# Side-chain replacements in a minibinder against Arabidopsis SUN5

The binder covers a surface made mostly of loops on the SUN domain of Arabidopsis thaliana SUN domain-containing protein 5, where aromatic side chains lie among serines and charged residues.

Target sequence: NGSSQLVNNGTRYRLEPDGNGYNYASAMKGAKVVDHNKEAKGASNVLGKDHDKYLRNPCSVSDKYVVIELAEETLVDTVRIANFEHYSSNPKEFSLSGSLSFPSDMWTPAGSFAAANVKQIQSFRLPEPKWLRYLKLNLVSHYGSEFYCTLSVVEVFGIDA

Starting binder, 63 residues: MPWTLEQLQAIRQRLGEKLDAYIDSRRRNPDDSEASRRDELRVARIFKRNFAEIDAAKARAAQ

Predicted starting complex, target first:
């Protein structure tokens, strides 16, 4: 349902039927996880609707990442993340990079961010919008000292061609 | 970076304290709804898995 739009500063944003921004990282729209670190469990859960499911890694793993194929090539300007799991460590620093192809030898940096230590969804605007089909999310650090580091939701917003 | 055995023991202790707190909270505020029973089962599975994985990690660290 791409018939609705929101125009903001001349930029046209596709809307969901409920009036919210169109999420290009939705599994229902064809987004999928195409790669992740070997220790990761449940990586595709971040693209789903069941917020009781999540991506899970032991916090001790040094290289935690997922690569998401977006539903469409997207000029991404905003990413949202959440961890709703109450017995895990929340993400702190994370970074984004993007590519138009996968596998890719060249990931273009799209931003580095620090999340707050909360069990709520948080929005992060990219320093500059980036055209990409594949988004790589690296979980760089975490709050606290729980055994598991988890992530419940990744959402991606912008405009498509 | 792998955790040491001592770090894993501390993680396990804190998780046990969180389980005790959860149990105490449920006893003080009982709720027999279907939604509450589903949540209790979900939480129990989380604790069971986390204790099992911590214990497996402790065994590896002790080798």
């Amino acid at each position: 349902n791409g018939s609705s739009q929101l125009v903001n500063n001349g930029t046209r944003y596709r809307l969901e039927p409920d009036g919210n921004g169109y999420n290009y990282a939705s599994a229902m729209k064809g987004a999928k996880v195409v790669d992740h670190n070997k220790e990761a469990k449940g990586a595709s859960n971040v693209l789903g609707k069941d917020h009781d499911k999540y991506l899970r890694n032991p916090c001790s793993v040094s290289d935690k990442y997922v690569v998401i194929e977006l539903a469409e090539e997207t000029l991404v300007d905003t990413v949202r993340i959440a961890n709703f799991e109450h017995y895990s460590s929340n993400p702190k620093e994370f970074s984004l990079s993007g590519s138009l192809s996968f596998p890719s030898d060249m990931w273009t940096p799209a931003g580095s961010f620090a999340a707050a230590n909360v069990k709520q969804i948080q929005s992060f605007r990219l320093p500059e919008p980036k055209w990409l089909r594949y988004l790589k999310l690296n979980l760089v650090s975490h709050y606290g000292s729980e055994f598991y580091c988890t992530l419940s939701v990744v959402e991606v917003f912008g405009i498509d061609a | 970076m792998p955790w040491t055995l001592e770090q894993l023991q501390a993680i396990r202790q804190r998780l046990g304290e969180k389980l005790d707190a959860y149990i105490d909270s449920r006893r003080r505020n009982p709720d027999d709804s279907e939604a509450s029973r589903r949540d209790e089962l979900r939480v129990a599975r989380i604790f069971k898995r986390n204790f099992a994985e911590i214990d497996a990690a402790k065994a590896r660290a002790a080798q």

All structures and effects on binding are computational predictions, not measurements.

The binder's two helices and N-terminal loop surround target Phe147 with Trp3, Leu8, Ile11, Glu53, Ile54 and Ala57. Binder Lys18, Ile46 and Phe47 form another cluster around target Tyr87. Every replacement is made in the binder, and each variant is built on and compared with the best design so far.

## 1. Met1→Tyr, Trp3→His and Ala57→Phe

In the binder's N-terminal loop, Met1 shares a backbone hydrogen bond with target Ser60, and Trp3 lies against target Ser60 and Phe147. Ala57, in helix 2, also meets Phe147. When these replacements enter the starting design, predicted binding is weakened.

Tyr1 hydrogen-bonds to target Cys59, Val61 and Lys64, and Phe57 reaches target Pro58, but His3 lacks the Phe147 contact and binder Arg42 loses its salt bridge to target Asp52. The losses may outweigh the gains, although no replacement is isolated.

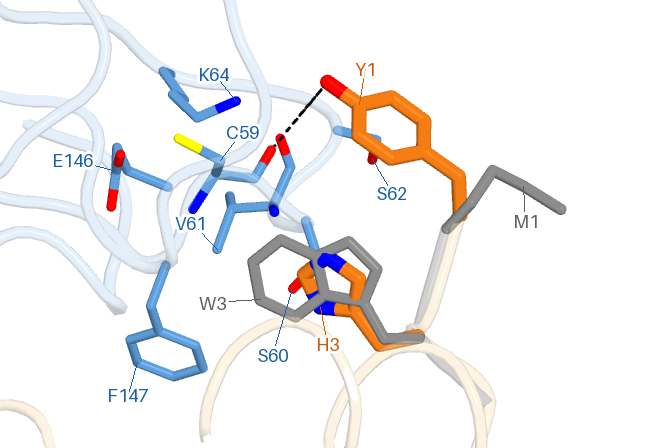
Met1→Tyr and Trp3→His, with old side chains in gray, new ones in orange and target residues, including Ser60 and Phe147, in blue. These views use one predicted model apiece and draw its polar contacts as dashes; the text goes by what most predictions agree on, which may be fewer bonds.

## 2. Arg14→Asn

Arg14, in helix 1, hydrogen-bonds to the backbone and side chain of target Ser145. Changing it to asparagine decreases predicted affinity. Asn14 bonds to target Glu146 instead, and is probably too short to reproduce arginine's hold on Ser145.

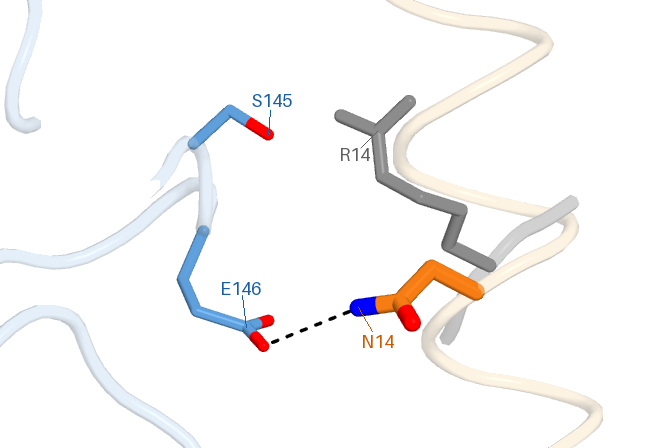
Arg14→Asn beside target Ser145 and Glu146.

## 3. Arg42→Lys, Phe47→Leu and Asn50→Lys

Along helix 2, Arg42 pairs with target Asp52, Phe47 rests on target Tyr87, and Asn50 meets target Tyr148. For this variant, binding is expected to deteriorate sharply. The binder cannot be placed reliably, so contacts do not reveal which replacement is responsible.

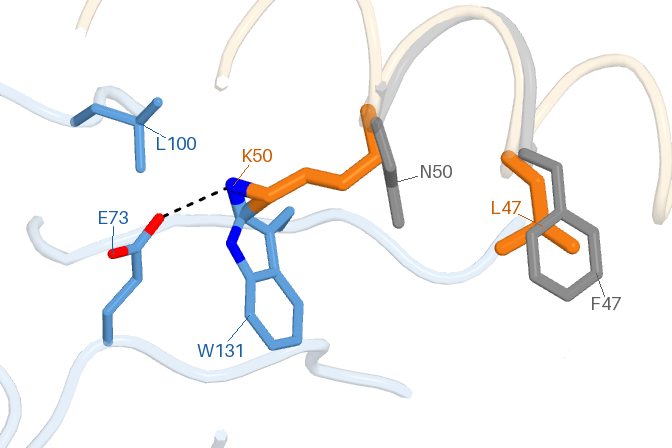
Asn50→Lys and Phe47→Leu near target Glu73, Leu100 and Trp131, with the earlier binder superimposed.

## 4. Arg14→Asn, Phe47→Ile and Ala57→Phe

The original residues contact target Ser145, Tyr87 and Phe147, respectively. When all three are replaced, modelled binding is greatly weakened and the binder's position becomes uncertain. The loss exceeds that of Arg14→Asn alone, suggesting that one or both of the other replacements add to it.

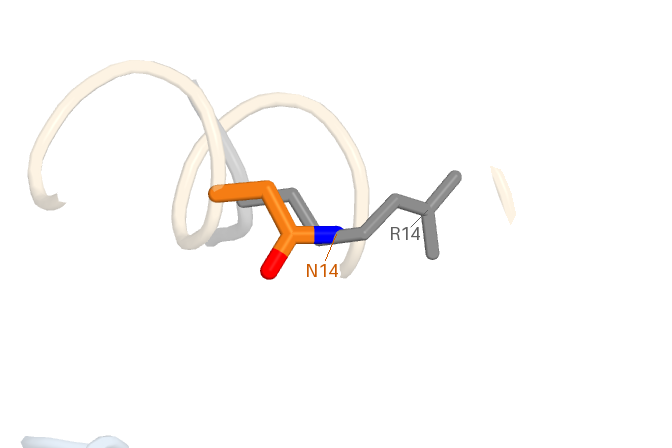
Arg14→Asn, with the earlier binder overlaid on the new pose.

## 5. Arg14→Leu, Ile46→Phe and Ile54→Val

Arg14 bonds to target Ser145, while Ile46 and Ile54 of helix 2 touch target Tyr87 and Phe147, respectively. Together, these changes strongly decrease predicted affinity, leaving no dependable arrangement of the complex. Leucine's side chain cannot hydrogen-bond, and resizing the isoleucines may disturb packing, but these effects cannot be separated.

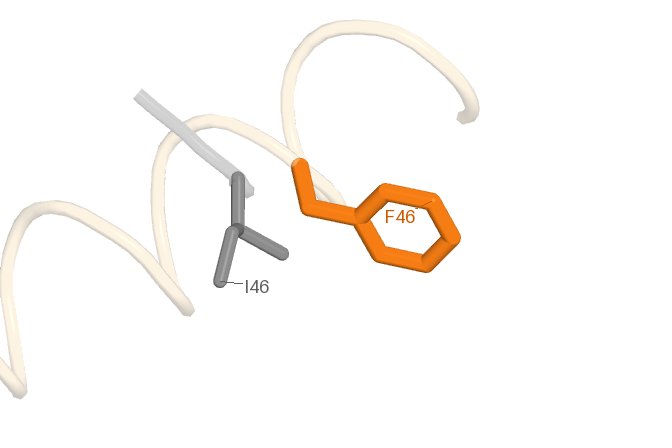
Ile46→Phe, with the earlier binder superimposed.

## 6. Trp3→Tyr

Trp3 lies across target Ser60 and Phe147. For the tyrosine variant, binding is predicted to improve, making it the best design so far. Tyr3 keeps those contacts and adds a hydrogen bond to the backbone of target Glu146. Either that bond or a better fit of the smaller ring could explain the gain.

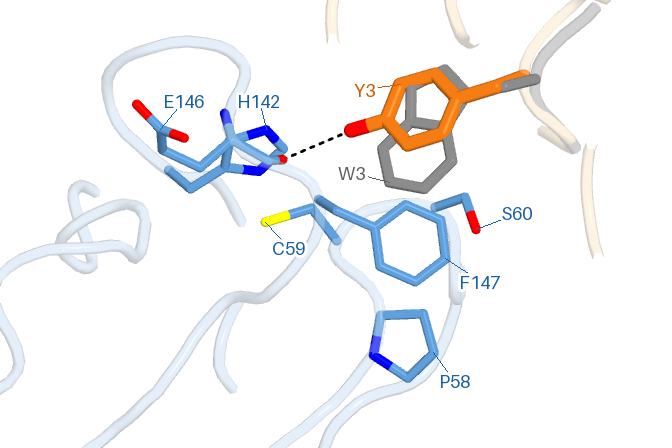
Trp3→Tyr among target Ser60, Glu146 and Phe147.

## 7. Val43→Thr

In the Tyr3 design, Val43 of helix 2 touches target Tyr87. When threonine is introduced, computed binding is weakened. Thr43 is similar in shape, though more polar, and still meets Tyr87, so the contacts do not explain the decline.

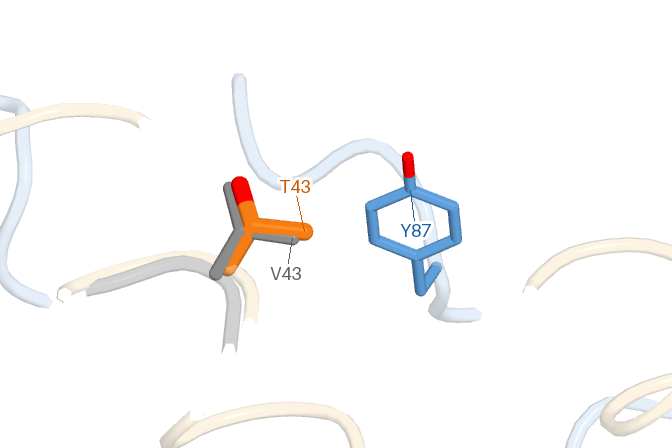
Val43→Thr beside target Tyr87.

## 8. Thr4→Ser

Thr4, in the N-terminal loop, has no lasting contact with the target. The change to serine does not appreciably alter predicted affinity and is not kept. Ser4 likewise stays out of the interface. Binder Tyr3 loses its bond to target Glu146, which suggests that this bond contributes little.

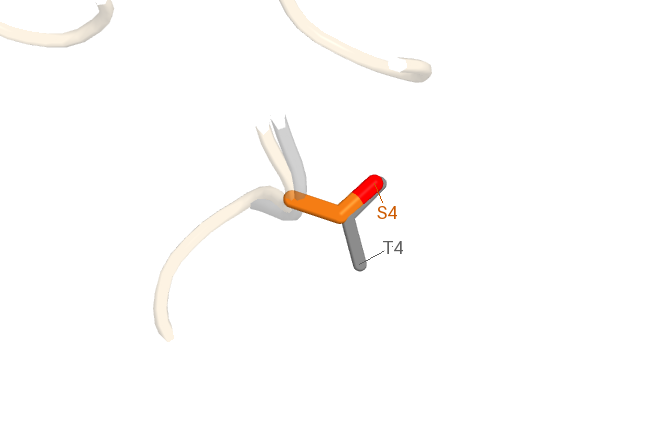
Thr4→Ser in the binder.

## 9. Ala57→Gln

Ala57 sits against target Phe147 near the end of helix 2. For the glutamine variant, binding is expected to deteriorate. Gln57 still touches the ring, but a long polar side chain may suit this spot less well than a methyl group.

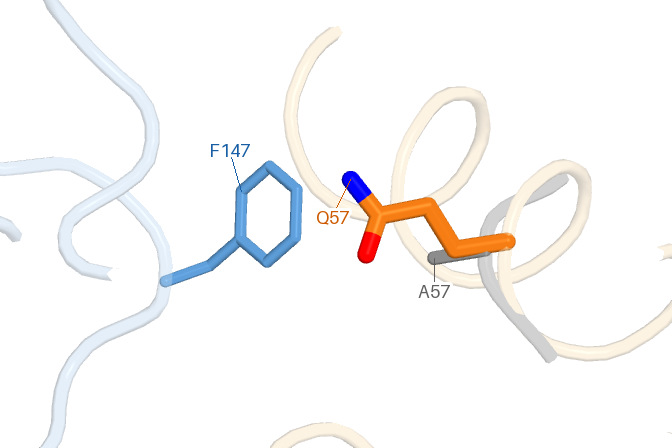
Ala57→Gln beside target Phe147.

## 10. Lys18→Leu

Lys18, in helix 1, lies against target Tyr87 and forms a salt bridge with target Glu146. When leucine takes its place, predicted binding is severely weakened, with no trustworthy placement of the binder. Lysine offers both a hydrocarbon stem for the ring and a positive tip for the acid, and losing that combination is the likely cause.

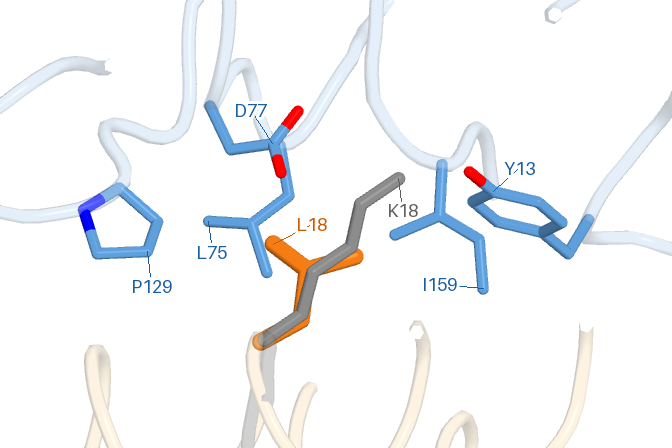
Lys18→Leu near target Tyr13, Leu75 and Asp77, with the earlier binder overlaid.

## 11. Ala57→His

Ala57 presents only a methyl group to target Phe147. Changing it to histidine decreases modelled affinity. His57 retains the contact, but binder Lys18 no longer touches target Tyr87, and binder Tyr3 loses its hydrogen bond. As with glutamine, added bulk may shift how the binder sits.

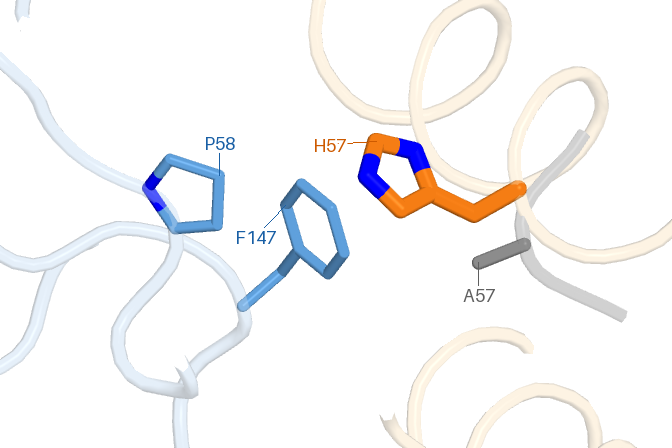
Ala57→His beside target Pro58 and Phe147.

## 12. Pro2→Asn

Pro2, in the N-terminal loop, only grazes target Ser60. For the asparagine variant, predicted binding persists essentially unchanged, and proline stays. Asn2 is equally peripheral. The backbone bond between binder Met1 and target Ser60 disappears, apparently at little cost.

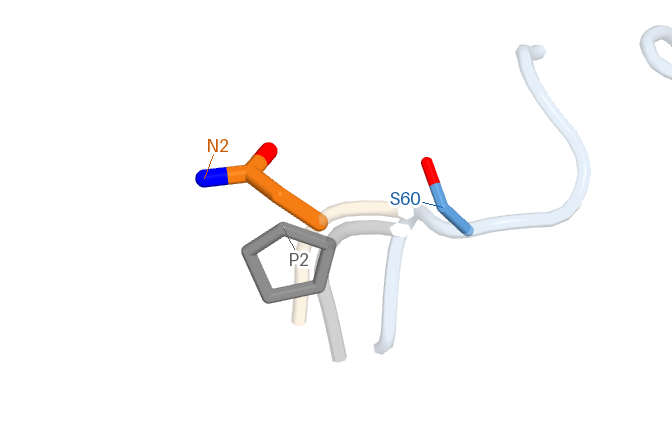
Pro2→Asn near target Ser60.

## 13. Tyr3→Phe, Asp31→Ser and Val43→Thr

Tyr3 contacts target Ser60, Glu146 and Phe147, and Val43 meets target Tyr87. Asp31, in the loop between the helices, has no regular target partner. When these replacements are introduced, predicted binding is improved, and all three are carried forward.

Phe3 gives up the hydrogen bond but lies against target Cys59, Ser60 and Phe147. Ser31 remains outside the interface, and Thr43 stays on Tyr87. Since Val43→Thr alone is unfavorable, the gain presumably comes from another replacement or from the combination.

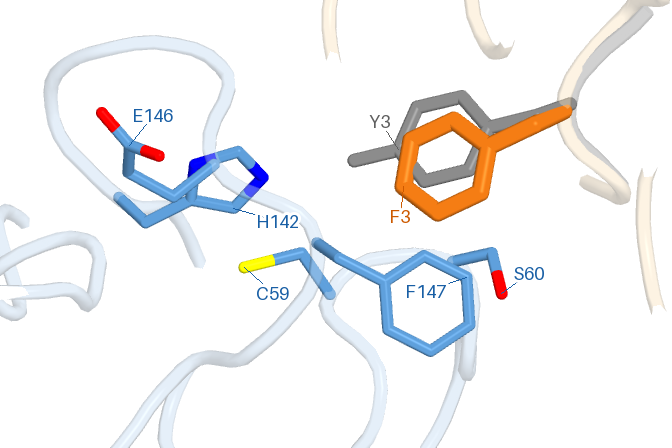
Tyr3→Phe among target Cys59, Ser60 and Phe147.

## 14. Phe47→Tyr

Phe47 rests against target Tyr87. The change to tyrosine greatly decreases computed affinity, and the binding geometry becomes unreliable. Only a hydroxyl is added, so the position may lack room or a hydrogen-bonding partner for it.

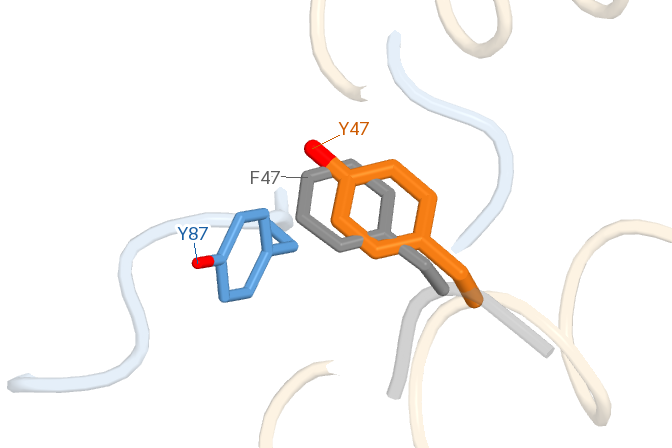
Phe47→Tyr beside target Tyr87.

## 15. Lys18→Glu, Asn50→Asp and Glu53→Asp

Lys18 engages target Tyr87 and Glu146, while Asn50 and Glu53 of helix 2 touch target Tyr148. For this variant, binding is expected to deteriorate drastically, and new contacts cannot be assigned with confidence. Reversing the charge opposite Glu146 plausibly turns attraction into repulsion, though the other replacements may contribute.

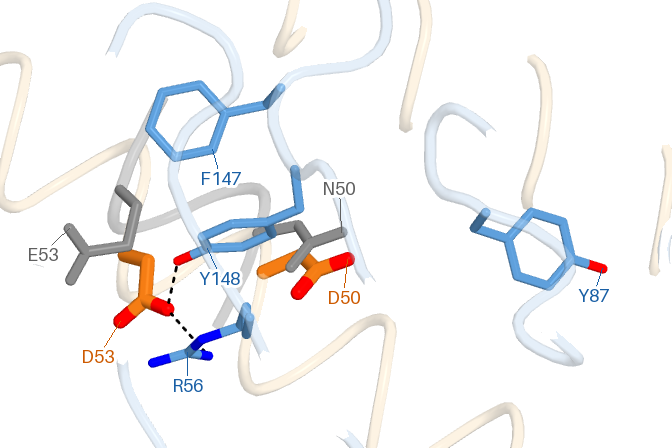
Glu53→Asp and Asn50→Asp near target Arg56, Tyr87, Phe147 and Tyr148.

## 16. Met1→Gln, Phe3→Tyr and Asn50→Ala

Met1 brushes target Ser60, Phe3 covers target Cys59, Ser60 and Phe147, and Asn50 meets target Tyr148. When all three are replaced, predicted binding is much weakened and no well-defined complex emerges. Tyr3 is accommodated in variant 6, so suspicion falls more on the loss of Met1 or Asn50.

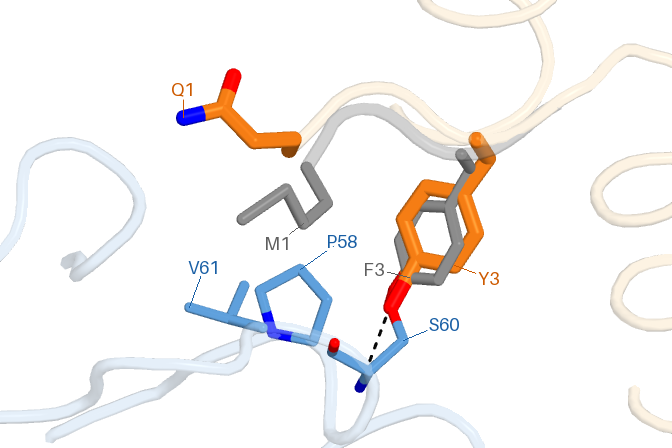
Phe3→Tyr and Met1→Gln near target Pro58, Ser60 and Val61, with the earlier binder superimposed.

## 17. Glu53→Asp

In the best design so far, Glu53 touches only target Tyr148. Shortening it to aspartate increases predicted affinity, and the replacement is kept. Asp53 lies against both target Phe147 and Tyr148 and hydrogen-bonds to the latter. The charge is unchanged, so better placement of the carboxylate is the likely reason. The loss in variant 15 therefore probably stems from its other replacements.

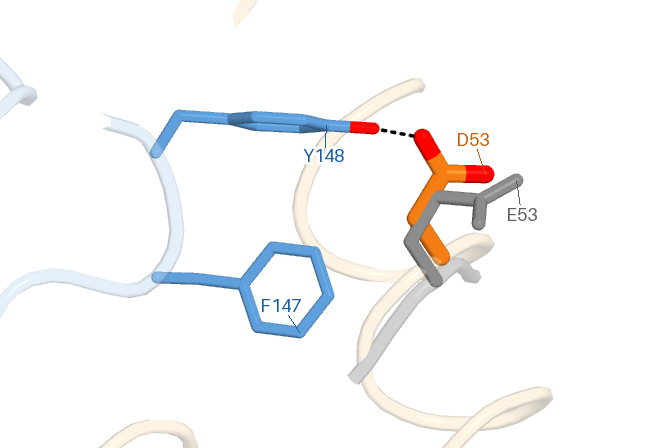
Glu53→Asp beside target Phe147 and Tyr148.

## 18. Met1→Tyr

In the Asp53 design, the Met1 backbone bonds to that of target Ser60. For the tyrosine variant, modelled binding deteriorates steeply and the binder's location is unresolved. The contacts offer no explanation, since tyrosine could in principle make the same backbone bond.

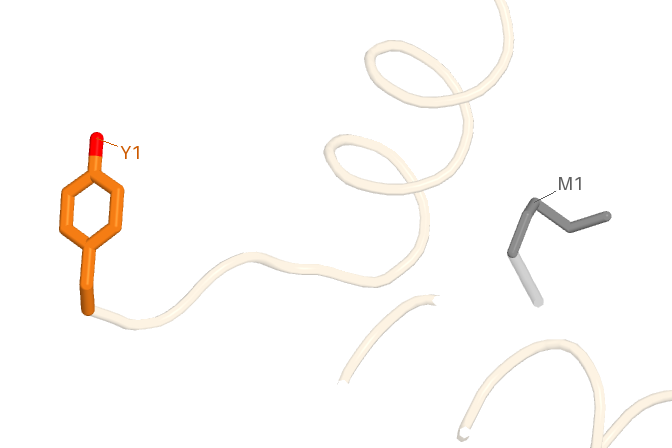
Met1→Tyr, with the earlier binder overlaid on the new pose.

## The overall best design and the target's preferences

Variant 17 ranks highest, with a confidently modelled interface and far better predicted binding than the starting design. It carries Trp3→Phe, Asp31→Ser, Val43→Thr and Glu53→Asp.

Final sequence: MPFTLEQLQAIRQRLGEKLDAYIDSRRRNPSDSEASRRDELRTARIFKRNFADIDAAKARAAQ

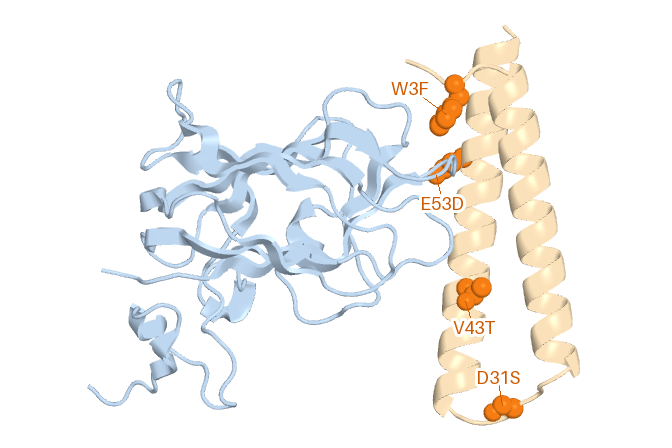
The final complex, with the target in pale blue, the binder in pale orange and side chains that differ from the start as orange spheres.

The predictions favor a close, largely nonpolar fit around target Phe147, with phenylalanine or tyrosine at binder position 3 and a small alanine at 57. Binder Leu8, Ile11 and Ile54 complete this cluster, although none is tested alone. At target Tyr87, they favor phenylalanine at binder position 47, accompanied in the best design by Ile46 and Thr43.

The favored polar residues appear to depend on reach as well as charge: binder Arg14 for target Ser145, Lys18 for target Glu146, and the short Asp53 for target Tyr148. Binder Arg42 and Asn50 also seem worth keeping, on evidence from combined replacements only.

Binder positions 2 and 4 tolerate the replacements tried. The predictions argue against enlarging Ala57, adding a hydroxyl to Phe47, shortening Arg14, removing the positive charge of Lys18, or placing tyrosine at position 1.